The target was a DUF4390 domain-containing protein from Zetaproteobacteria.

Target sequence: MAGLAVFVQPAVAADDAGSLQILPDASVIECNATLHAESKAIAVALKDGITGTTVWHFQVAKVRQYWLNDTIADISVTRRVKPDLLSRSWQLVDDSSGISRRVYQLDEAVHFLSSLEQFPVLDRSLLTNGIPYRMSVKVEVHYGEFKQAWWSDIWHPAQATLQQDFRLQK

Starting minibinder sequence: MKRYDLPPERAADLVRAARAHVRFYARLAGEDEDDYWAAADIEIRPLRGNVYLIIIRFPNEDGGYGRPPYLRIRLLA

Computed backbone of the complex, before any changes:
């Protein structure tokens, strides 16, 4: 039985800074992305009532030898956690959508800020089977007030850069 | 509202990409995907050099549209 699967080489691009795992799926390229190295600092800030923001910049590029890679797509996702010291809770906000909810456990707030699970990066039909691609995720971490215009490509220092090469199989 | 004026073969791919994100955010919000898609404001504009910009705005809790979401897909092929 021949299955359609995303072939990932290497399987997981993990280091001390974070991890990126491209999920096999039939129609949409999804990923799990996690920031590891900053989680302790995030927890301290959120416990102290400091707003935290992570900005996730996804890029999918066609890999070329000796030339700049051809960027196929880029996507930005912003997540924010607003502590509420009076209610001893944290408001989780996905800034890209305005969706929010409230949690009462610090580890849930840290997890929300430091990870994206099953995130849909790009529809499979926009890629060509057998061609090497690279998914790159640059994660910025900001504490306190942070503003970013939705149309902006203004560069900020990344707290982590994660990469995973992959190619689609028929 | 959905606003795009694209060649049909290109529109289908870009709309599918937009819908995948709507599905993700409907799940995050605990809402029905089809209802969320109906409520979402979708704009797709061609930019220079075969680059496309997809802008998705989701309804906020009070029924308005707060800030626009930042799904930007650039196709440089």
């Amino acid at each position: 039985m021949a299955g359609l699967a995303v072939f990932v080489q290497p399987a997981v691009a993990a280091d001390d800074a974070g991890s990126l795992q491209i999920l096999p799926d039939a129609s949409v390229i999804e990923c799990n992305a996690t920031l590891h190295a900053e989680s302790k600092a995030i927890a301290v800030a959120l416990k102290d009532g400091i707003t935290g923001t992570t900005v996730w910049h996804f890029q999918v590029a066609k890999v070329r030898q000796y030339w700049l890679n051809d960027t196929i797509a880029d996507i930005s996702v912003t997540r924010r956690v607003k502590p509420d010291l009076l209610s001893r809770s944290w408001q989780l906000v996905d800034d890209s959508s305005g969706i929010s909810r409230r949690v009462y456990q610090l580890d849930e707030a840290v997890h929300f800020l430091s990870s994206l699970e099953q995130f849909p990066v790009l529809d499979r039909s926009l890629l060509t089977n057998g061609i090497p691609y690279r998914m790159s995720v640059k994660v910025e971490v900001h504490y306190g007030e942070f503003k970013q215009a939705w149309w902006s490509d203004i560069w900020h220092p990344a707290q982590a850069t994660l990469q995973q090469d992959f190619r689609l199989q028929k | 509202m959905k606003r795009y004026d694209l060649p049909p073969e290109r529109a289908a791919d870009l709309v599918r990409a937009a819908r995948a994100h709507v599905r993700f955010y409907a799940r995050l919000a605990g809402e029905d995907e089809d209802d969320y898609w109906a409520a979402a404001d979708i704009e797709i504009r061609p930019l220079r050099g075969n680059v496309y910009l997809i802008i998705i705005r989701f309804p906020n809790e009070d029924g308005g549209y707060g800030r626009p979401p930042y799904l930007r897909i650039r196709l440089l092929a």

None of these binders was made or assayed, so every structure and outcome is a computed prediction.

## Variant 1: Phe24 and Pro68

When leucines were introduced in place of Phe24 and Pro68, predicted binding declined, and the starting design remained the incumbent. Phe24, on the binder's first helix, had rested against target Gln118, Phe119 and Pro120, while Pro68, in a loop, had met target Trp150. The variant could not be placed reliably on the target. Leucine may have covered the first patch less well than a flat aromatic ring, but either edit could have been responsible.

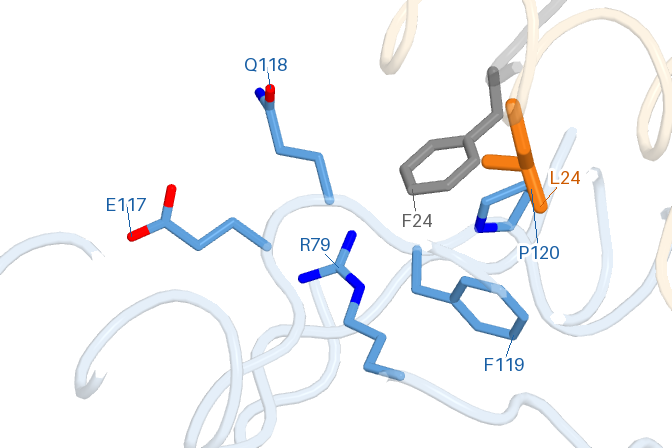
Leucine in place of Phe24, overlaid on the earlier pose near target Gln118, Phe119 and Pro120, with the old side chain gray, the new one orange and target residues blue. The close-ups each come from a single predicted structure, whose polar contacts are dashed; the discussion ignores those that don't recur across predictions.

## Variant 2: Ala20

For arginine in place of Ala20, the prediction was that binding went down. This first-helix alanine had fitted against target Val28. No trustworthy complex emerged for the variant, but a long, charged side chain was plausibly a poor match for a site where a methyl group met a nonpolar surface.

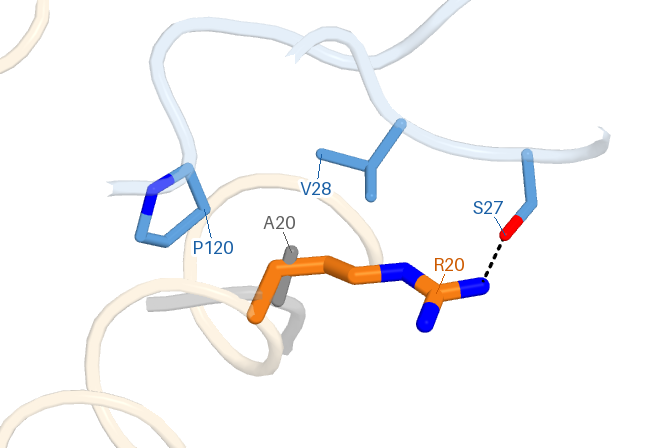
Arginine in place of Ala20, beside target Ser27, Val28 and Pro120.

## Variant 3: His21

With valine in place of His21, the binder's modelled grip on the target loosened. From the first helix, the histidine had touched target Ile75, Phe119 and Pro120 and hydrogen-bonded to the Pro120 backbone. Valine's side chain cannot form that bond, and its branched shape is less suited to a helix. Either property may have mattered, although the variant's position on the target was uncertain.

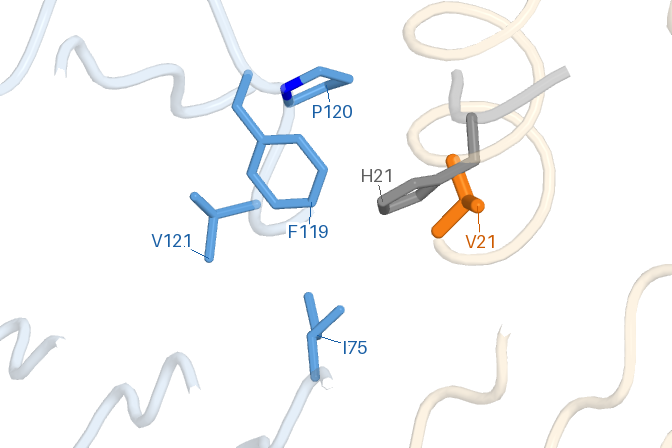
Valine in place of His21, beside target Ile75, Phe119, Pro120 and Val121.

## Variant 4: Arg10 and Ile73

Applied together, lysine in place of Arg10 and arginine in place of Ile73 were predicted to be detrimental to binding. Arg10, on the first helix, had only grazed target Leu126, and Ile73, on the fourth strand, had only grazed target Asp74. These marginal contacts did not explain the decline, and the variant gave no dependable structure to inspect.

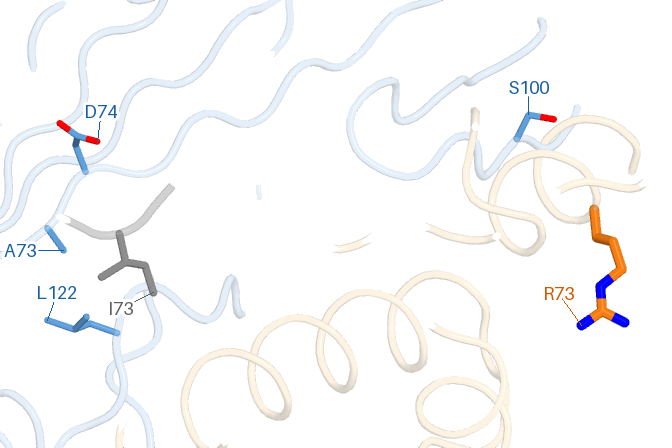
Arginine in place of Ile73, overlaid on the earlier pose near target Ala73, Asp74 and Leu122.

## Variant 5: Phe24 and Arg74

The variant with aspartate in place of Phe24 and methionine in place of Arg74 was expected to bind more weakly than the incumbent. Its binding mode was unresolved. Aspartate put a short, charged group where the ring had met target Phe119 and Pro120, while methionine removed the charge behind a salt bridge from the fourth strand to target Asp74. Both were plausible costs, and they could not be separated.

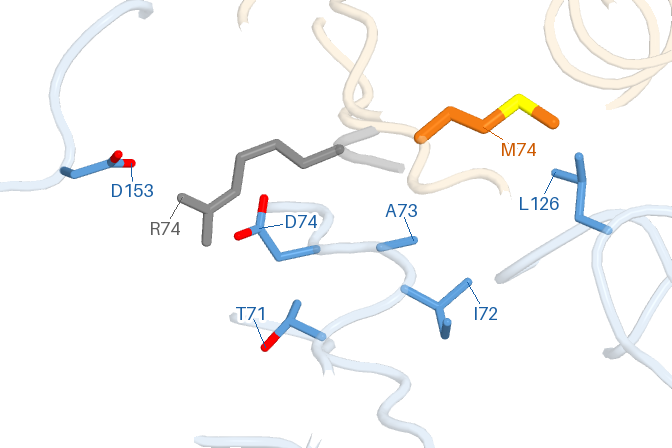
Methionine in place of Arg74, overlaid on the earlier pose near target Thr71, Ile72, Ala73 and Asp74.

## Variant 6: Arg16 and Ala29

Glycine in place of Arg16, with isoleucine in place of Ala29, was assessed by computation as probably giving a worse binder. On the first helix, Arg16 had made a salt bridge to target Asp123 and a hydrogen bond to target Ser125, and Ala29 had lain against target Ile99. Glycine has no side chain to make those polar interactions and tends to destabilize helices, while isoleucine may have crowded its neighbor. No reliable complex was available to distinguish these explanations.

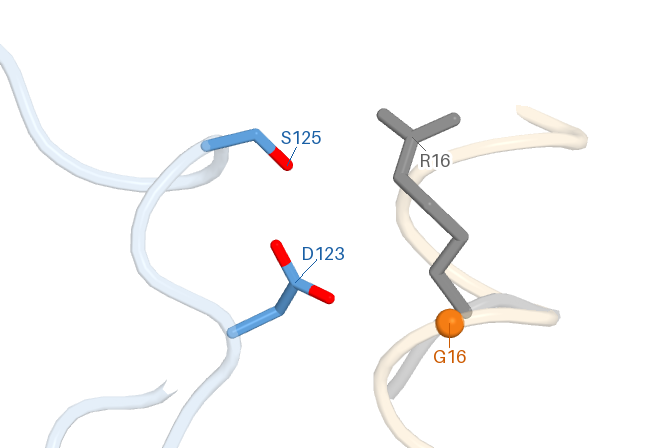
Glycine in place of Arg16, beside target Asp123 and Ser125.

## Variant 7: His21 and Arg23

When the first helix received aspartate in place of His21 and methionine in place of Arg23, predicted binding declined. Arg23 had made no consistent contact with the target, whereas His21 had lain among target Ile75, Phe119 and Pro120. As with valine earlier, losing the histidine ring was a reasonable explanation, though the second edit and the variant's uncertain placement left it unproven.

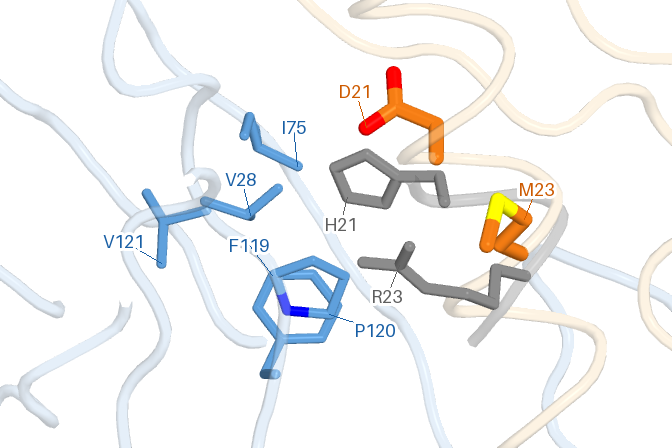
Aspartate in place of His21 and methionine in place of Arg23, overlaid on the earlier pose near target Val28, Ile75, Phe119 and Pro120.

## Variant 8: Arg72 and Leu76

For isoleucine in place of Arg72 and serine in place of Leu76, the forecast was lower binding. Arg72, on the fourth strand, had formed a salt bridge with target Asp153, and Leu76, in the following loop, had leaned on target Thr71. Losing the charge or the nonpolar bulk might have been costly, but the new contacts could not be established.

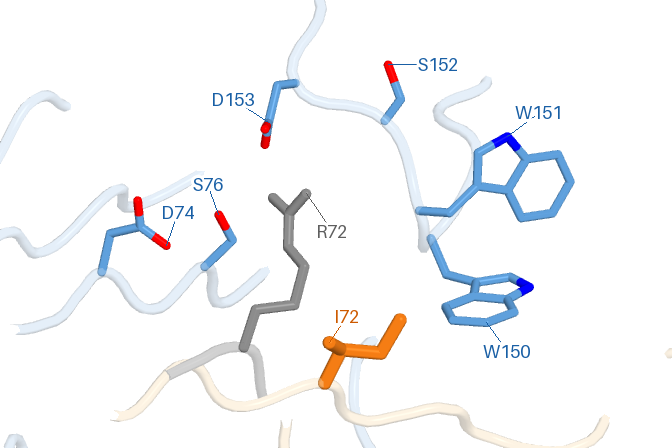
Isoleucine in place of Arg72, overlaid on the earlier pose near target Asp74, Trp150 and Asp153.

## Variant 9: Leu28 and Leu75

With lysine in place of Leu28 and phenylalanine in place of Leu75, the predicted grip loosened. Leu28, on the first helix, had contacted target Ile99, and Leu75, in the terminal loop, had contacted target Leu126. The variant had no well-defined place on the target. Lysine may have brought charge too near a hydrophobic patch, or phenylalanine may have fitted poorly.

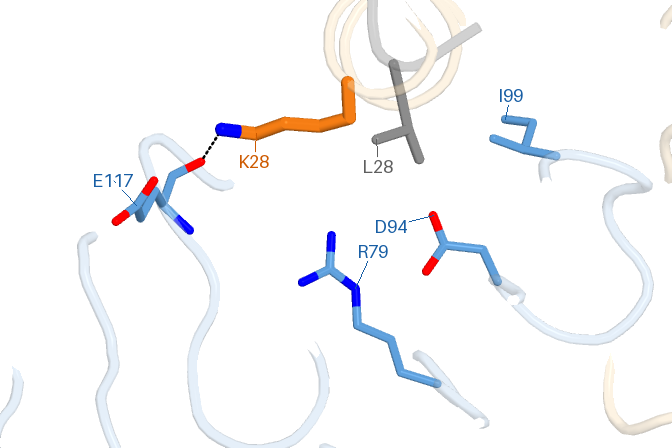
Lysine in place of Leu28, beside target Arg79, Asp94, Ile99 and Glu117.

## Variant 10: Ala17

Applied to the starting design, leucine in place of Ala17 was predicted to be beneficial for binding, and this variant became the incumbent. The first-helix alanine had scarcely reached target Asp123, whereas leucine settled against target Leu122. Elsewhere, binder Ala20 gained contact with target Pro120, and binder Tyr70 lost contact with target Trp150. The longer hydrophobic side chain probably filled space that alanine had left empty.

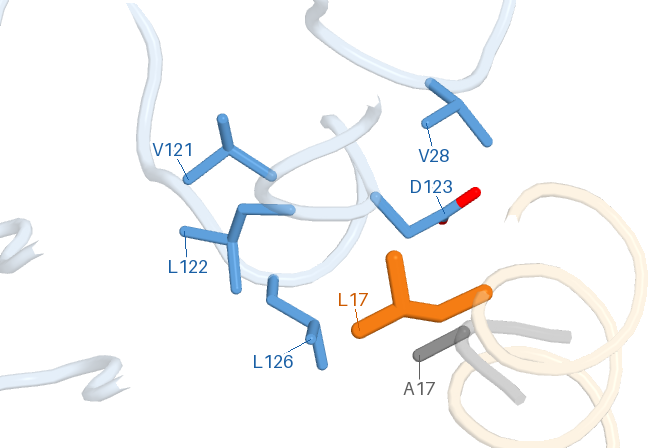
Leucine in place of Ala17, beside target Val121, Leu122, Asp123 and Leu126.

## Variant 11: Phe24 and Pro68

The variant with glutamate in place of Phe24 and alanine in place of Pro68 was expected to bind far more weakly than the incumbent. It yielded no credible bound arrangement. In the incumbent, Pro68 only brushed target Asp95, while Phe24 still covered target Gln118, Phe119 and Pro120. Exchanging that ring for a charge was the likelier cause, although Phe24 was never edited alone.

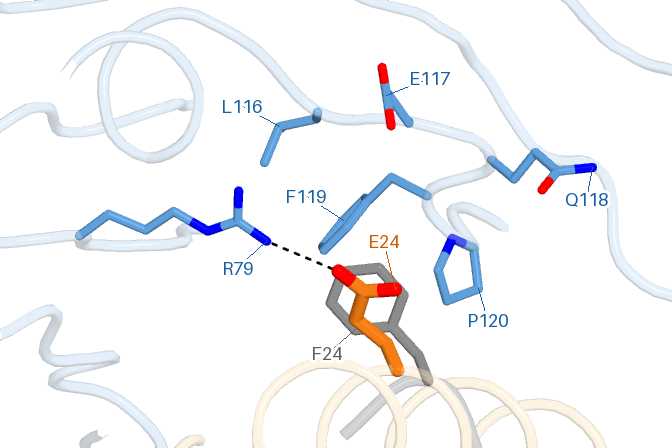
Glutamate in place of Phe24, beside target Leu116, Gln118, Phe119 and Pro120.

## Variant 12: Arg16 and Tyr25

Histidine in place of Arg16, with glutamate in place of Tyr25, was computed to give what was probably a far worse binder. Tyr25, on the first helix, had lain across target Asp94, Ser97 and Ile99. Glutamate may have sacrificed that packing and been repelled by Asp94. Histidine, shorter than arginine and mostly uncharged, was unlikely to preserve the salt bridge to target Asp123. The modelled complex was too uncertain to confirm either effect.

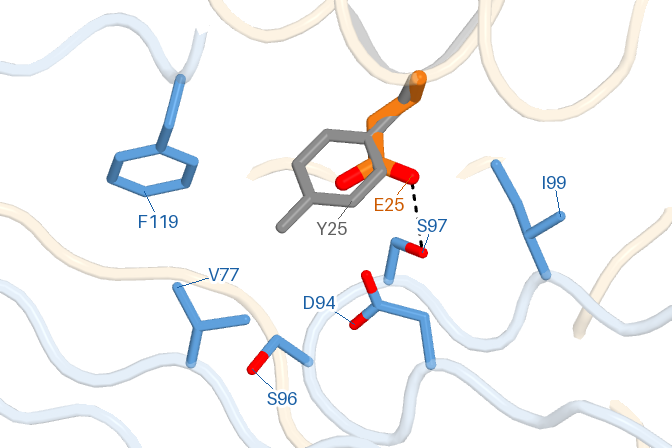
Glutamate in place of Tyr25, beside target Asp94, Ser97 and Ile99.

## Variant 13: Phe58

When serine was introduced in place of Phe58, predicted binding declined. The phenylalanine, in a loop, had pressed against target Ser97, which the small serine hardly reached. Binder Tyr25 also lost its packing against target Asp94, and binder Tyr36, on the second helix, parted from target Ile99. These changes suggested that the ring supported other interface residues as well as making its own contact.

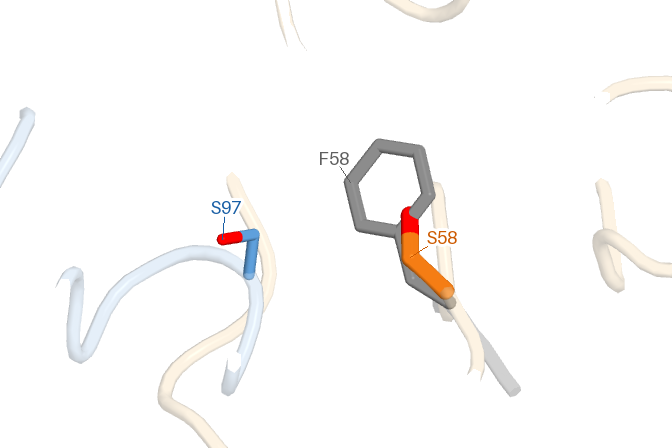
Serine in place of Phe58, beside target Ser97.

## Variant 14: Asp13 and Arg74

For proline in place of Asp13 and lysine in place of Arg74, predicted binding was sharply up, and both edits joined Leu17 in the incumbent. Asp13, early in the first helix, had hydrogen-bonded to target Ser125 and touched target Leu126, but it also held a negative charge near target Asp123. Proline gave up the hydrogen bond and nestled against both Asp123 and Leu126. Binder Leu17 gained contact with target Pro120 and Val121, while binder His21 lost contact with target Ile75.

Lys74 simply kept arginine's backbone hydrogen bond to target Asp74. Relief of charge repulsion at position 13 was therefore the more plausible source of the gain, though that edit was not isolated.

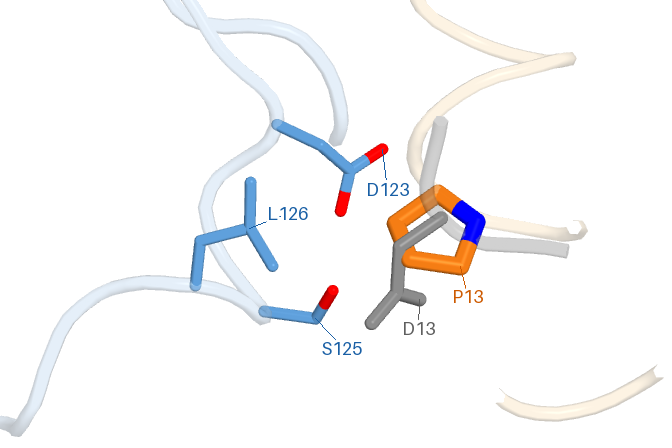
Proline in place of Asp13, beside target Asp123, Ser125 and Leu126.

## Variant 15: Pro68 and Lys74

With arginine in place of Pro68 and histidine in place of Lys74, the modelled grip neither tightened nor loosened appreciably, and the incumbent was retained. Pro68 had by then been resting on target Asp95 and Ser96, whereas arginine found no lasting partner. His74 kept the backbone hydrogen bond to target Asp74. The proline's contacts seemed dispensable, and the backbone bond tolerated a new side chain, although opposing effects could have cancelled.

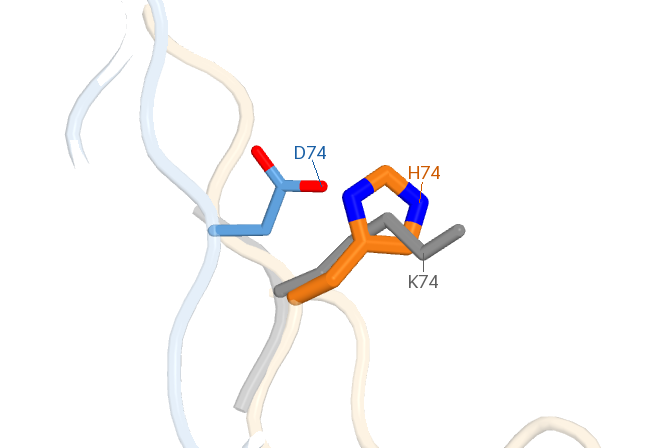
Histidine in place of Lys74, beside target Asp74.

## Variant 16: Arg67 and Pro69

Applied together, proline in place of Arg67 and serine in place of Pro69 were predicted to be highly beneficial for binding, and both were carried forward. In the loop, Arg67 had only skimmed target Asp95, whereas Pro67 lay against target Ser97 and Gly98. On the fourth strand, Ser69 hydrogen-bonded to the backbone of target Ser96 through both its own backbone and its side chain. Pro69, with neither an amide hydrogen nor a hydroxyl, had merely brushed target Ser97.

Farther along the strand, binder Ile73 moved from target Ile75 to Ala73, and binder Lys74 gained a salt bridge to target Asp70. Binder Phe24 also reached target Leu116. Together, the edits may have let the strand pair with the target in a more favorable alignment.

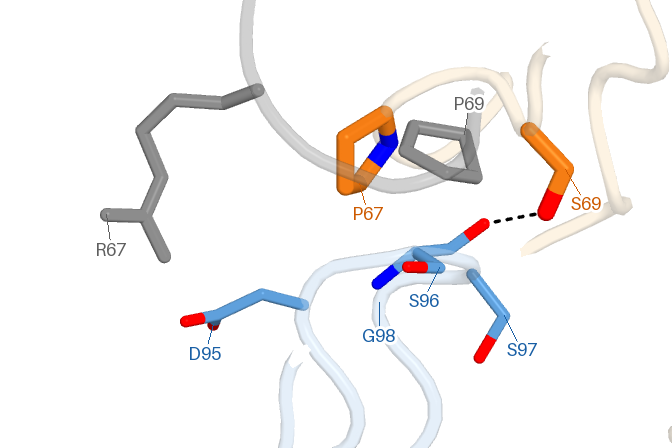
Proline in place of Arg67 and serine in place of Pro69, with the old binder overlaid on the new pose near target Asp95, Ser96, Ser97 and Gly98.

## Variant 17: Lys74

The variant with arginine in place of Lys74 was expected to bind on a par with the incumbent, which was kept. Lysine had formed a salt bridge with target Asp70 and had engaged target Ile72 through packing and a backbone hydrogen bond. Arginine preserved the Ile72 interactions but exchanged the Asp70 contacts for a hydrogen bond to the backbone of target Thr71. Backbone pairing again seemed to matter more here than the particular side chain.

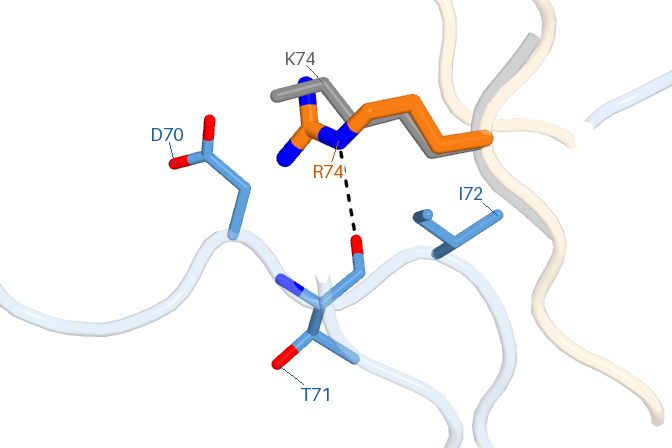
Arginine in place of Lys74, beside target Asp70, Thr71 and Ile72.

## What the predictions favored

The best design overall was variant 16, predicted to bind far better than the start. It carried Pro13, Leu17, Pro67, Ser69 and Lys74.

Final sequence: MKRYDLPPERAAPLVRLARAHVRFYARLAGEDEDDYWAAADIEIRPLRGNVYLIIIRFPNEDGGYGPPSYLRIKLLA

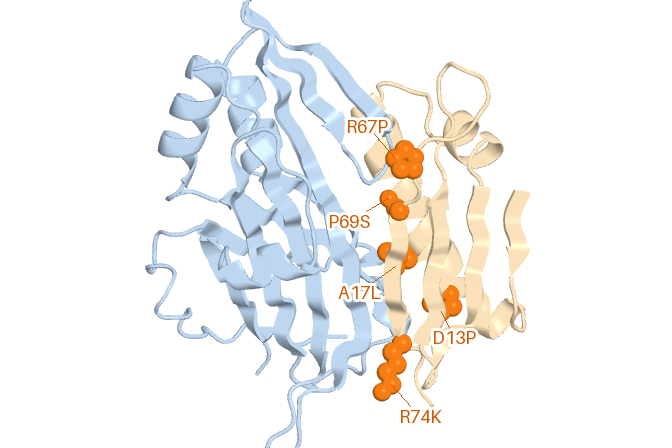
The final complex, with the target pale blue, the binder pale orange and the side chains that differ from the start shown as orange spheres.

The predictions favored a first helix with a largely nonpolar face fitted to the target. Leucine at binder position 17 reached target Pro120 through Leu122, a small alanine at 20 accommodated target Val28, and the rings of His21 and Phe24 covered target Phe119 and Pro120. Binder Tyr25, Leu28, Ala29 and Tyr36 gathered around target Ile99, with the aromatic Phe58 beside target Ser97. Near target Asp123, the preferred designs combined a positive arginine at 16 with an uncharged proline at 13.

Along the fourth strand and the loop before it, the predictions favored proline at 67 together with serine at 69, and backbone hydrogen bonds from binder positions 69, 72 and 74 to target Ser96, Asp74 and Ile72, respectively. Position 74 accepted lysine or arginine about equally. Single edits argued against a large, charged residue at 20, valine at 21 and a small, polar residue at 58. Paired edits suggested, less directly, avoiding acidic side chains at 13, 21, 24 and 25 and keeping the arginine at 16.